# Nanobody swaps against methylmalonyl-CoA epimerase

Target, a bacterial methylmalonyl-CoA epimerase: MLGQLNHVAIAVPNVREAGEMYRTKFGAKVSDAVPQPDHGVTTVFVDLGNTKLELLEPLGENSPIAGFLAKNPRGGIHHVCIEVDDIDAACEQVTSEGITITGTGKPRVGAHGKPVVFLHPKDLYGTLVELEQA

Starting nanobody, numbered sequentially along its chain: DVQLVESGGGLVQAGGSLRLSCAASGFTVSDSQMYWGRQAPGKGREWVSDIAHKGDATYYASSVKGRFTISRDNAKNTLYLQMNNLKPEDTALYYCVKATSVYALEDKDVWGQGTQVTVSS

Folding the sequences together gives this model.
Amino acid sequence: MLGQLNHVAIAVPNVREAGEMYRTKFGAKVSDAVPQPDHGVTTVFVDLGNTKLELLEPLGENSPIAGFLAKNPRGGIHHVCIEVDDIDAACEQVTSEGITITGTGKPRVGAHGKPVVFLHPKDLYGTLVELEQA
Amino acid sequence: DVQLVESGGGLVQAGGSLRLSCAASGFTVSDSQMYWGRQAPGKGREWVSDIAHKGDATYYASSVKGRFTISRDNAKNTLYLQMNNLKPEDTALYYCVKATSVYALEDKDVWGQGTQVTVSS
């Protein structure tokens, strides 16, 4: 069921500074900052050609990534996102294997317009994994 | 206080149409992802359709795709569900829901009281 690596998400204190660092020091192709208030983050993508980095900054007082940054004040890898061909089938399979889907346990439109689920790190060696409909 | 008030339900013959509305207040509606859920008699809650905060991305359960259209009017703090070609299996209590972030680990969605839709054959 697992397809391509869609992105690696990196939580950072400031996405514009981190994006500019990638642009100027590595010559990377870097997107504009996009506020995602319904998800409590601002995002910047760093395009690597074969995948991308998703830089995440907390947006708003109740940002779901604020706790991660409190523990990792300089930033760090927050999650990995892997594509699946059929998100509904993937949800059924991971649940049958005893893997916990976070939140409501159902796919939702993610911050980037595709249906997604997140798999709880307790079942994945401490790694937060996002599955995204291809 | 988050308040979600659904309306527009009723009795309709199969093949008919209804438009549900949800008046939302107590939060910044234009910053919130919203969705419609439903609960048929004797069944659990089912997700129906989801819409991003600007209305620029939507997603539908396969059972309703092509028949239902979700939309929002952020100036009026209102969520809509246009339901066309209704079937008896669409009979359910329909709920407006304020969604938590997809990045959140726990379910903190807020559900309204619901509006009943009954589809007769």

All structures and changes in binding described here are computed predictions, not laboratory measurements.

## V102N

Q: In the starting design, the first reference, CDR3 residue Val102 lies against the target's His39, Arg108, Gly110, Val116 and Phe118, and its backbone hydrogen-bonds to His39. What does V102N do?

A: The design is a far poorer predicted binder, and the model cannot place it reliably. Asparagine is close to valine in size, so its polar amide is probably the problem beside the target's nonpolar Val116 and Phe118.

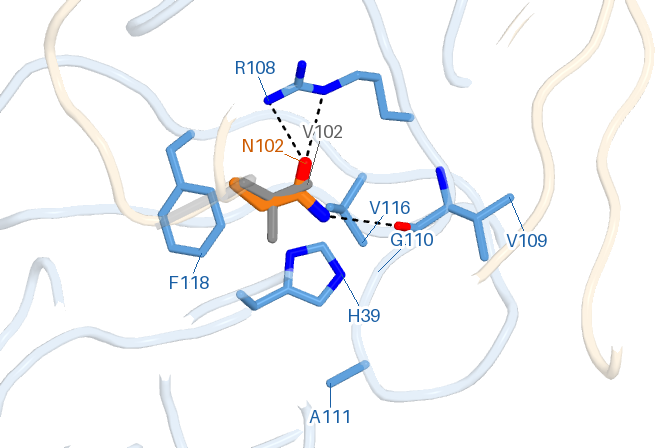
V102N, with the old side chain gray, the new one orange, and target residues including His39, Val116 and Phe118 blue. The close-ups each come from a single predicted structure, whose polar contacts are dashed; a bond that most other predictions lack is treated as absent in the text.

## A99Q

Q: Ala99 in CDR3 only grazes the target's Arg108. How does A99Q fare?

A: This swap is predicted to impair binding severely. No dependable structure emerges to show why, though glutamine may need more room than this position offers.

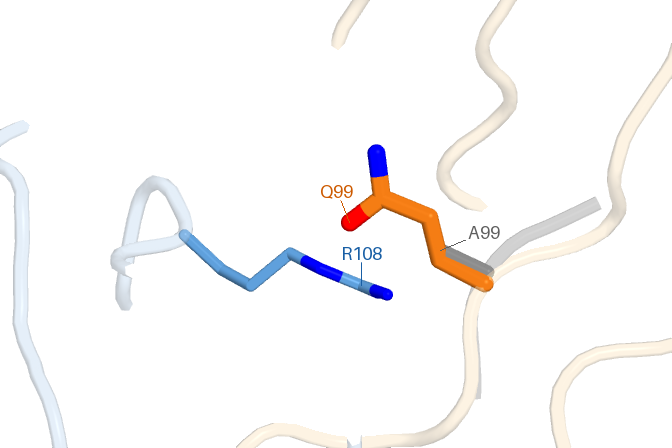
A99Q beside the target's Arg108.

## S101G

Q: Ser101 in CDR3 rests on the target's His39 and Pro64 and hydrogen-bonds to the His39 backbone. What follows from S101G?

A: By the model, the design is less likely to bind. Glycine merely brushes the target's Asp38, His39 and Arg108, and the binder's Tyr103 loses contact with target Ala111. The missing hydroxyl and a more flexible loop could both contribute.

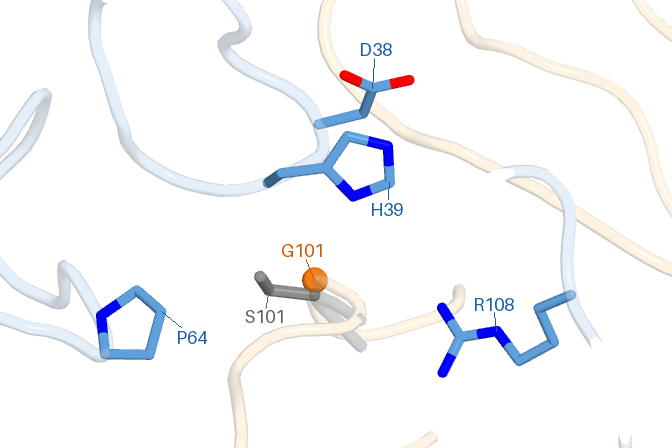
S101G with the target's Asp38, His39, Pro64 and Arg108.

## L105I

Q: Leu105 in CDR3 touches the target's Thr102 and shares a backbone-to-backbone hydrogen bond with Gly103. What is the effect of L105I?

A: The swap is predicted to be harmless but no real help, so the reference keeps leucine. Isoleucine makes the same contacts, suggesting that either hydrophobic shape fits against this target loop.

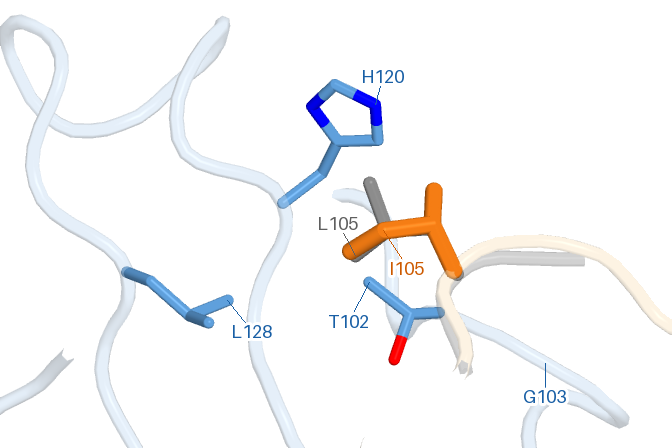
L105I near the target's Thr102, Gly103, His120 and Leu128.

## Q33Y

Q: Gln33 in CDR1 sits against the target's Asp38 and hydrogen-bonds to Arg108 and the Val109 backbone. What happens with Q33Y?

A: The model rates this design much less likely to bind and finds no convincing arrangement for it. A bulky, rigid ring probably cannot fit where the slimmer amide reaches its partners.

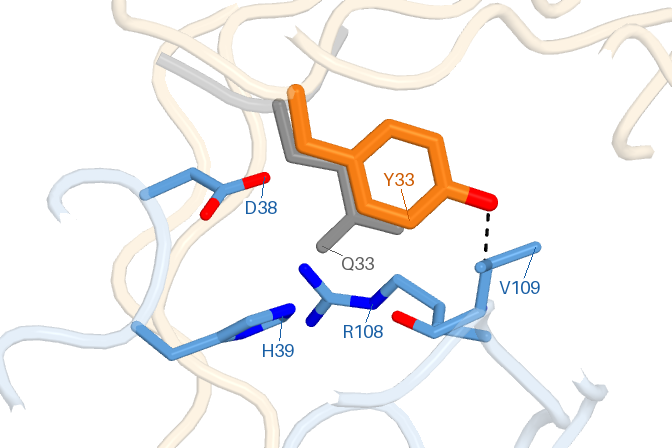
Q33Y among the target's Asp38, His39, Arg108 and Val109.

## A57Q

Q: Ala57 in CDR2 lies against the target's Gly113. How does A57Q compare?

A: It gives a poorer predicted binder. Glutamine adds a hydrogen bond to the Gly113 backbone, but the binder's Gln33 loses its bond to target Arg108, and its Tyr103 leaves target Ala111. The longer side chain may shift the nanobody enough to outweigh the local gain.

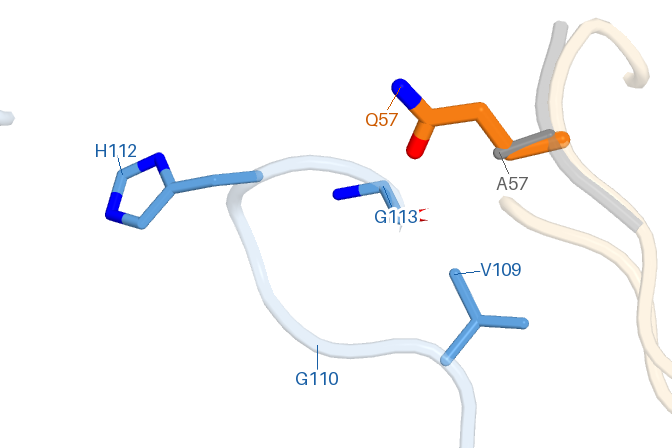
A57Q with the target's Val109, Gly110, His112 and Gly113.

## T58E

Q: Thr58 in CDR2 has only glancing contact with the target's Val109. What does T58E do?

A: It is predicted to be very harmful, leaving the nanobody's placement uncertain. Threonine's slight contact does not explain so large an effect.

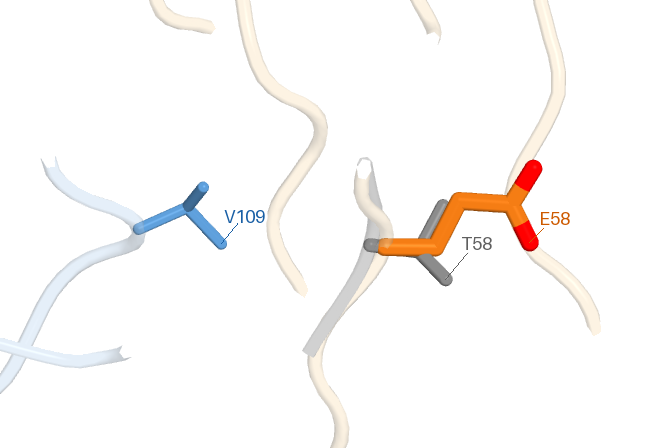
T58E, overlaid on the reference's pose, beside the target's Val109.

## Q33R

Q: The binder's Gln33 still links the target's Asp38, Arg108 and Val109. How does Q33R fare?

A: The swap is predicted to impair binding, and no reliable complex results. Arginine might suit Asp38 but would bring positive charge near Arg108. Since tyrosine also does poorly, this position likely depends on glutamine's size and hydrogen-bonding geometry.

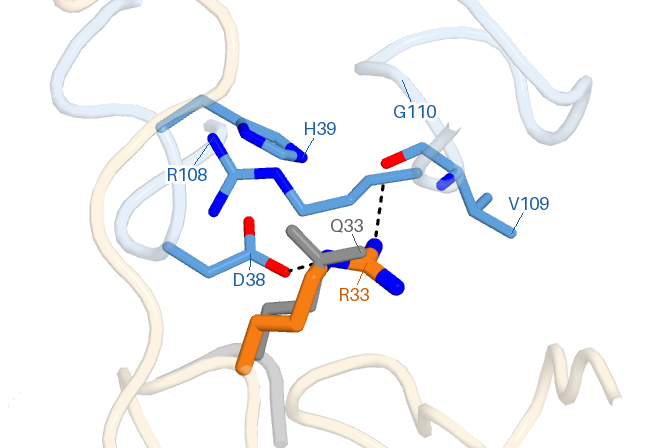
Q33R among target residues including Asp38, Arg108 and Val109.

## S101Q

Q: The binder's Ser101 bonds to the target's His39 backbone and touches Pro64. What comes of S101Q?

A: A far poorer predicted binder results, with no trustworthy placement. Taken with the glycine design, this suggests a need for a side chain that can hydrogen-bond yet is short enough to fit between these target loops.

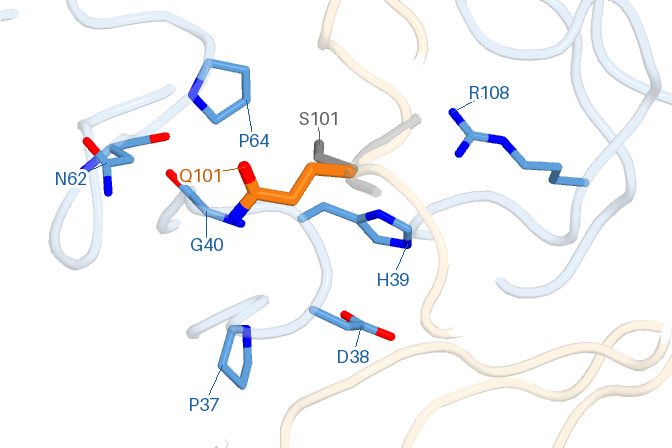
S101Q with target residues including Asp38, His39 and Pro64.

## A52N

Q: Ala52 in CDR2 just brushes the target's Asp38. What is the effect of A52N?

A: It is predicted to improve binding, and this design becomes the reference. Asparagine only skims the target's Asp38 and Val109, while target Arg108 gains a hydrogen bond to the binder's Ser101 backbone and loses the one to Gln33. The direct contacts do not explain the gain, which may reflect a small resettling of the loops.

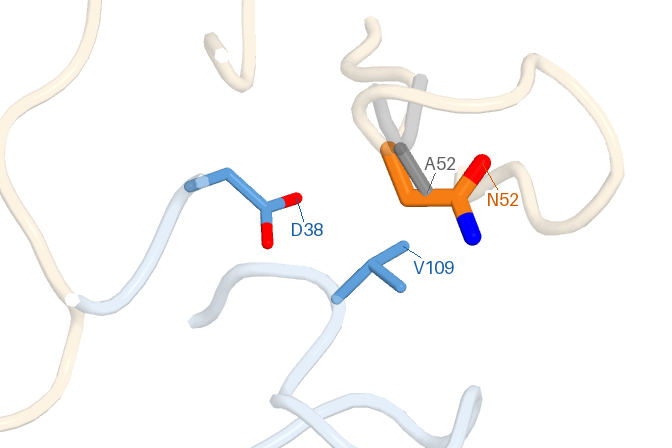
A52N beside the target's Asp38 and Val109.

## S32P

Q: Ser32 in CDR1 scarcely touches the target's Asp38. What happens when S32P is added to the new reference?

A: The design is far less likely to bind, by the model, which settles on no credible complex. Proline restricts the backbone and may distort the neighboring Asp31 and Gln33, both of which hydrogen-bond to the target.

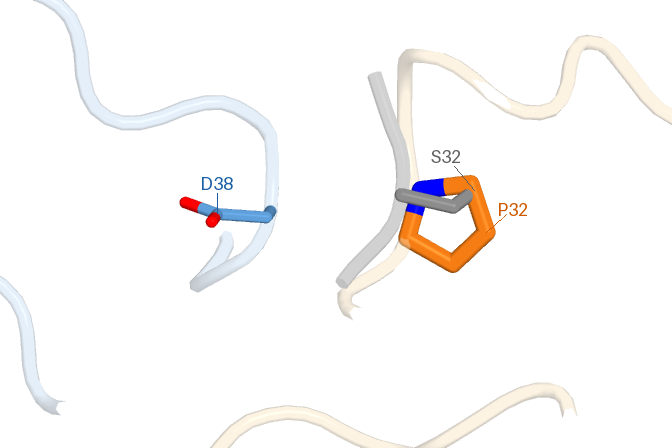
S32P next to the target's Asp38.

## Y103V

Q: Tyr103 in CDR3 nestles among the target's His39, Val41, Leu56, Pro64, His79, Ala111 and Phe118, and hydrogen-bonds to Glu54. How does Y103V fare?

A: The swap is predicted to be highly harmful. Valine reaches only Pro64 and Phe118. The binder's Val102 and Asp107 also lose contact with target Gly110 and Thr104, respectively. A small side chain probably leaves much of this pocket empty.

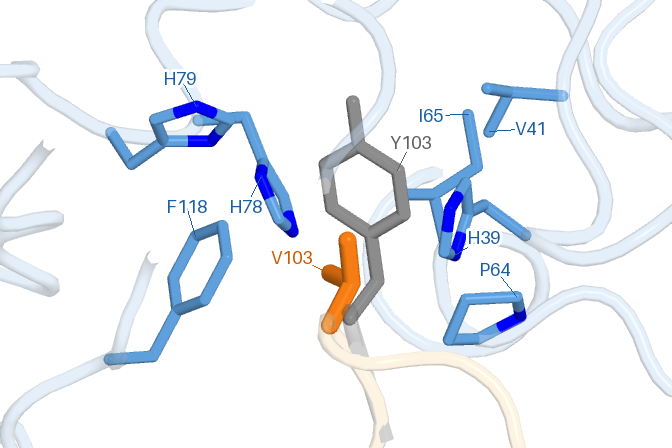
Y103V among target residues including His39, Val41, Pro64, His79 and Phe118.

## D107N

Q: Asp107 in CDR3 rests on the target's Gly103 and Thr104. What does D107N do?

A: It yields a better predicted binder and joins A52N in the reference. Asparagine keeps only the Gly103 contact. Target Arg108 switches its hydrogen bond from the binder's Ser101 back to Gln33, and the binder's Leu105 loses its backbone bond to Gly103. A neutral amide may be easier than a carboxylate to bury against these uncharged residues.

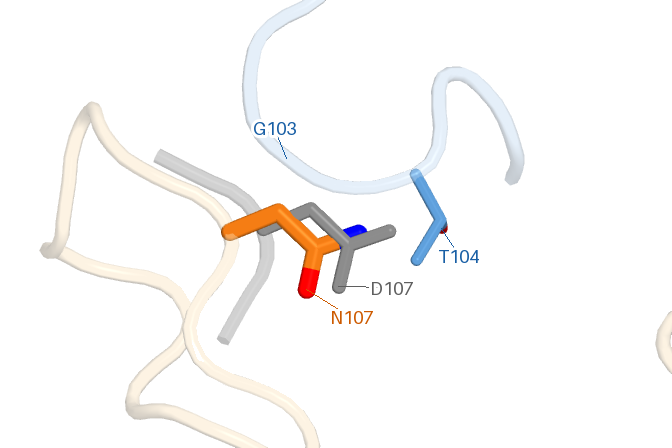
D107N with the target's Gly103 and Thr104.

## D50F

Q: Asp50 in CDR2 lies against the target's Arg108 and Val109 and hydrogen-bonds to the Val109 backbone. What follows from D50F?

A: This swap is predicted to impair binding greatly. Phenylalanine touches the target's Pro107, Arg108 and Val109 but cannot make the hydrogen bond. Some contacts form elsewhere, including the backbone bond of the binder's Leu105, but its Gln33 and Tyr103 lose their bonds to target Arg108 and Glu54, and its Tyr59 leaves Pro107. Extra packing apparently cannot replace a small polar group along this strand.

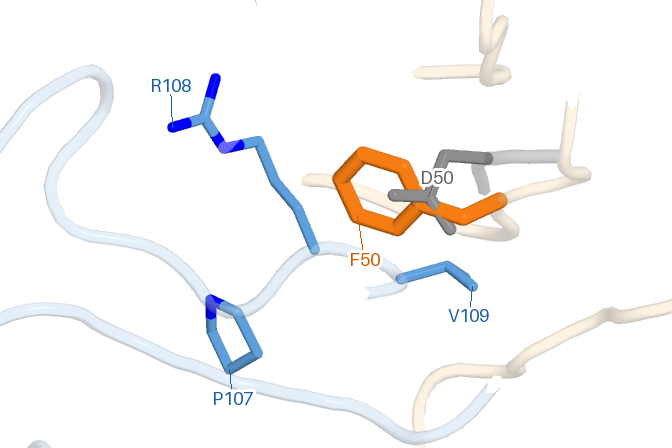
D50F beside the target's Pro107, Arg108 and Val109.

## A104E

Q: Ala104 in CDR3 makes faint contact with the target's Pro64 and Thr102. How does A104E compare?

A: The swap is predicted to be helpful and is carried forward. Glutamate settles against Pro64, which the binder's Ser101 releases. Elsewhere the binder gains a salt bridge from Asp50 to target Arg108, a backbone bond from Leu105 to target Gly103, and a hydrogen bond from Asp109 to target Thr104. Glutamate forms no salt bridge with the target itself, so the benefit may come from repositioning CDR3.

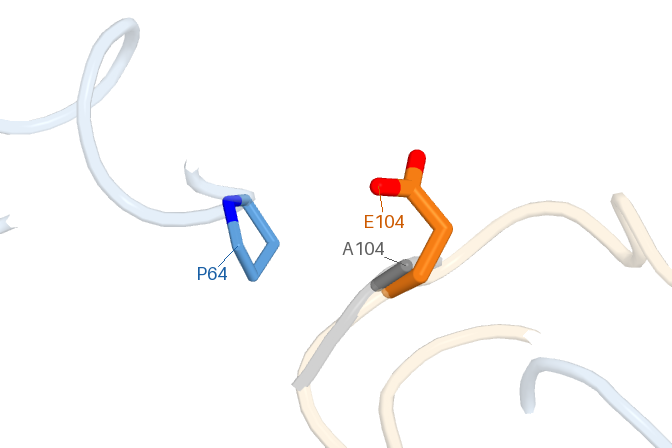
A104E next to the target's Pro64.

## A52N, A104E and D107N together

The best design carries these three swaps. It is a far better predicted binder than the start, and its interface is modelled with confidence.

Final sequence: DVQLVESGGGLVQAGGSLRLSCAASGFTVSDSQMYWGRQAPGKGREWVSDINHKGDATYYASSVKGRFTISRDNAKNTLYLQMNNLKPEDTALYYCVKATSVYELENKDVWGQGTQVTVSS

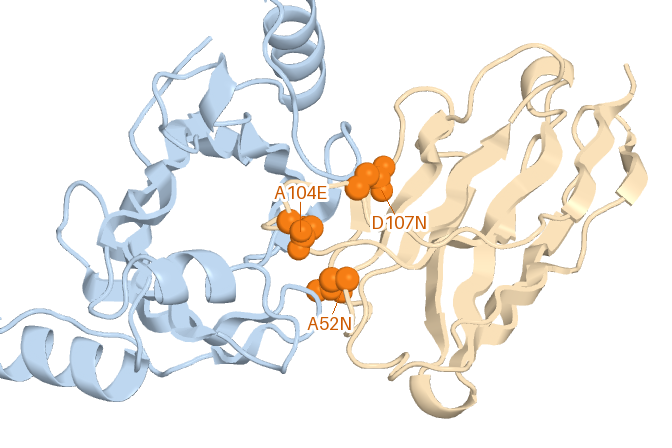
The whole final complex, with the target pale blue, the binder pale orange, and the side chains changed by A52N, A104E and D107N as orange spheres.

## What this target wants from a binder

The predictions favor a CDR3 with a compact hydrophobic residue at 102, against the target's Val116 and Phe118, and a large aromatic at 103, reaching the target's Val41, Leu56 and His79. Filling that pocket may matter more than bonding to target Glu54, since the final design lacks that bond.

Around this core, they favor polar binder residues of the right length: Ser101 for the target's His39 backbone, and Gln33 and Asp50 for its Arg108 and Val109. They also prefer asparagine at binder positions 52 and 107 and glutamate at 104, while 105 accepts leucine or isoleucine.

The predictions argue against shrinking the binder's Tyr103, making Val102 polar, removing or lengthening the Ser101 side chain, and adding bulk at 33, 50, 57 or 99. Proline at 32 and glutamate at 58 are also disfavored, so a residue that hardly contacts the target is not necessarily free to change.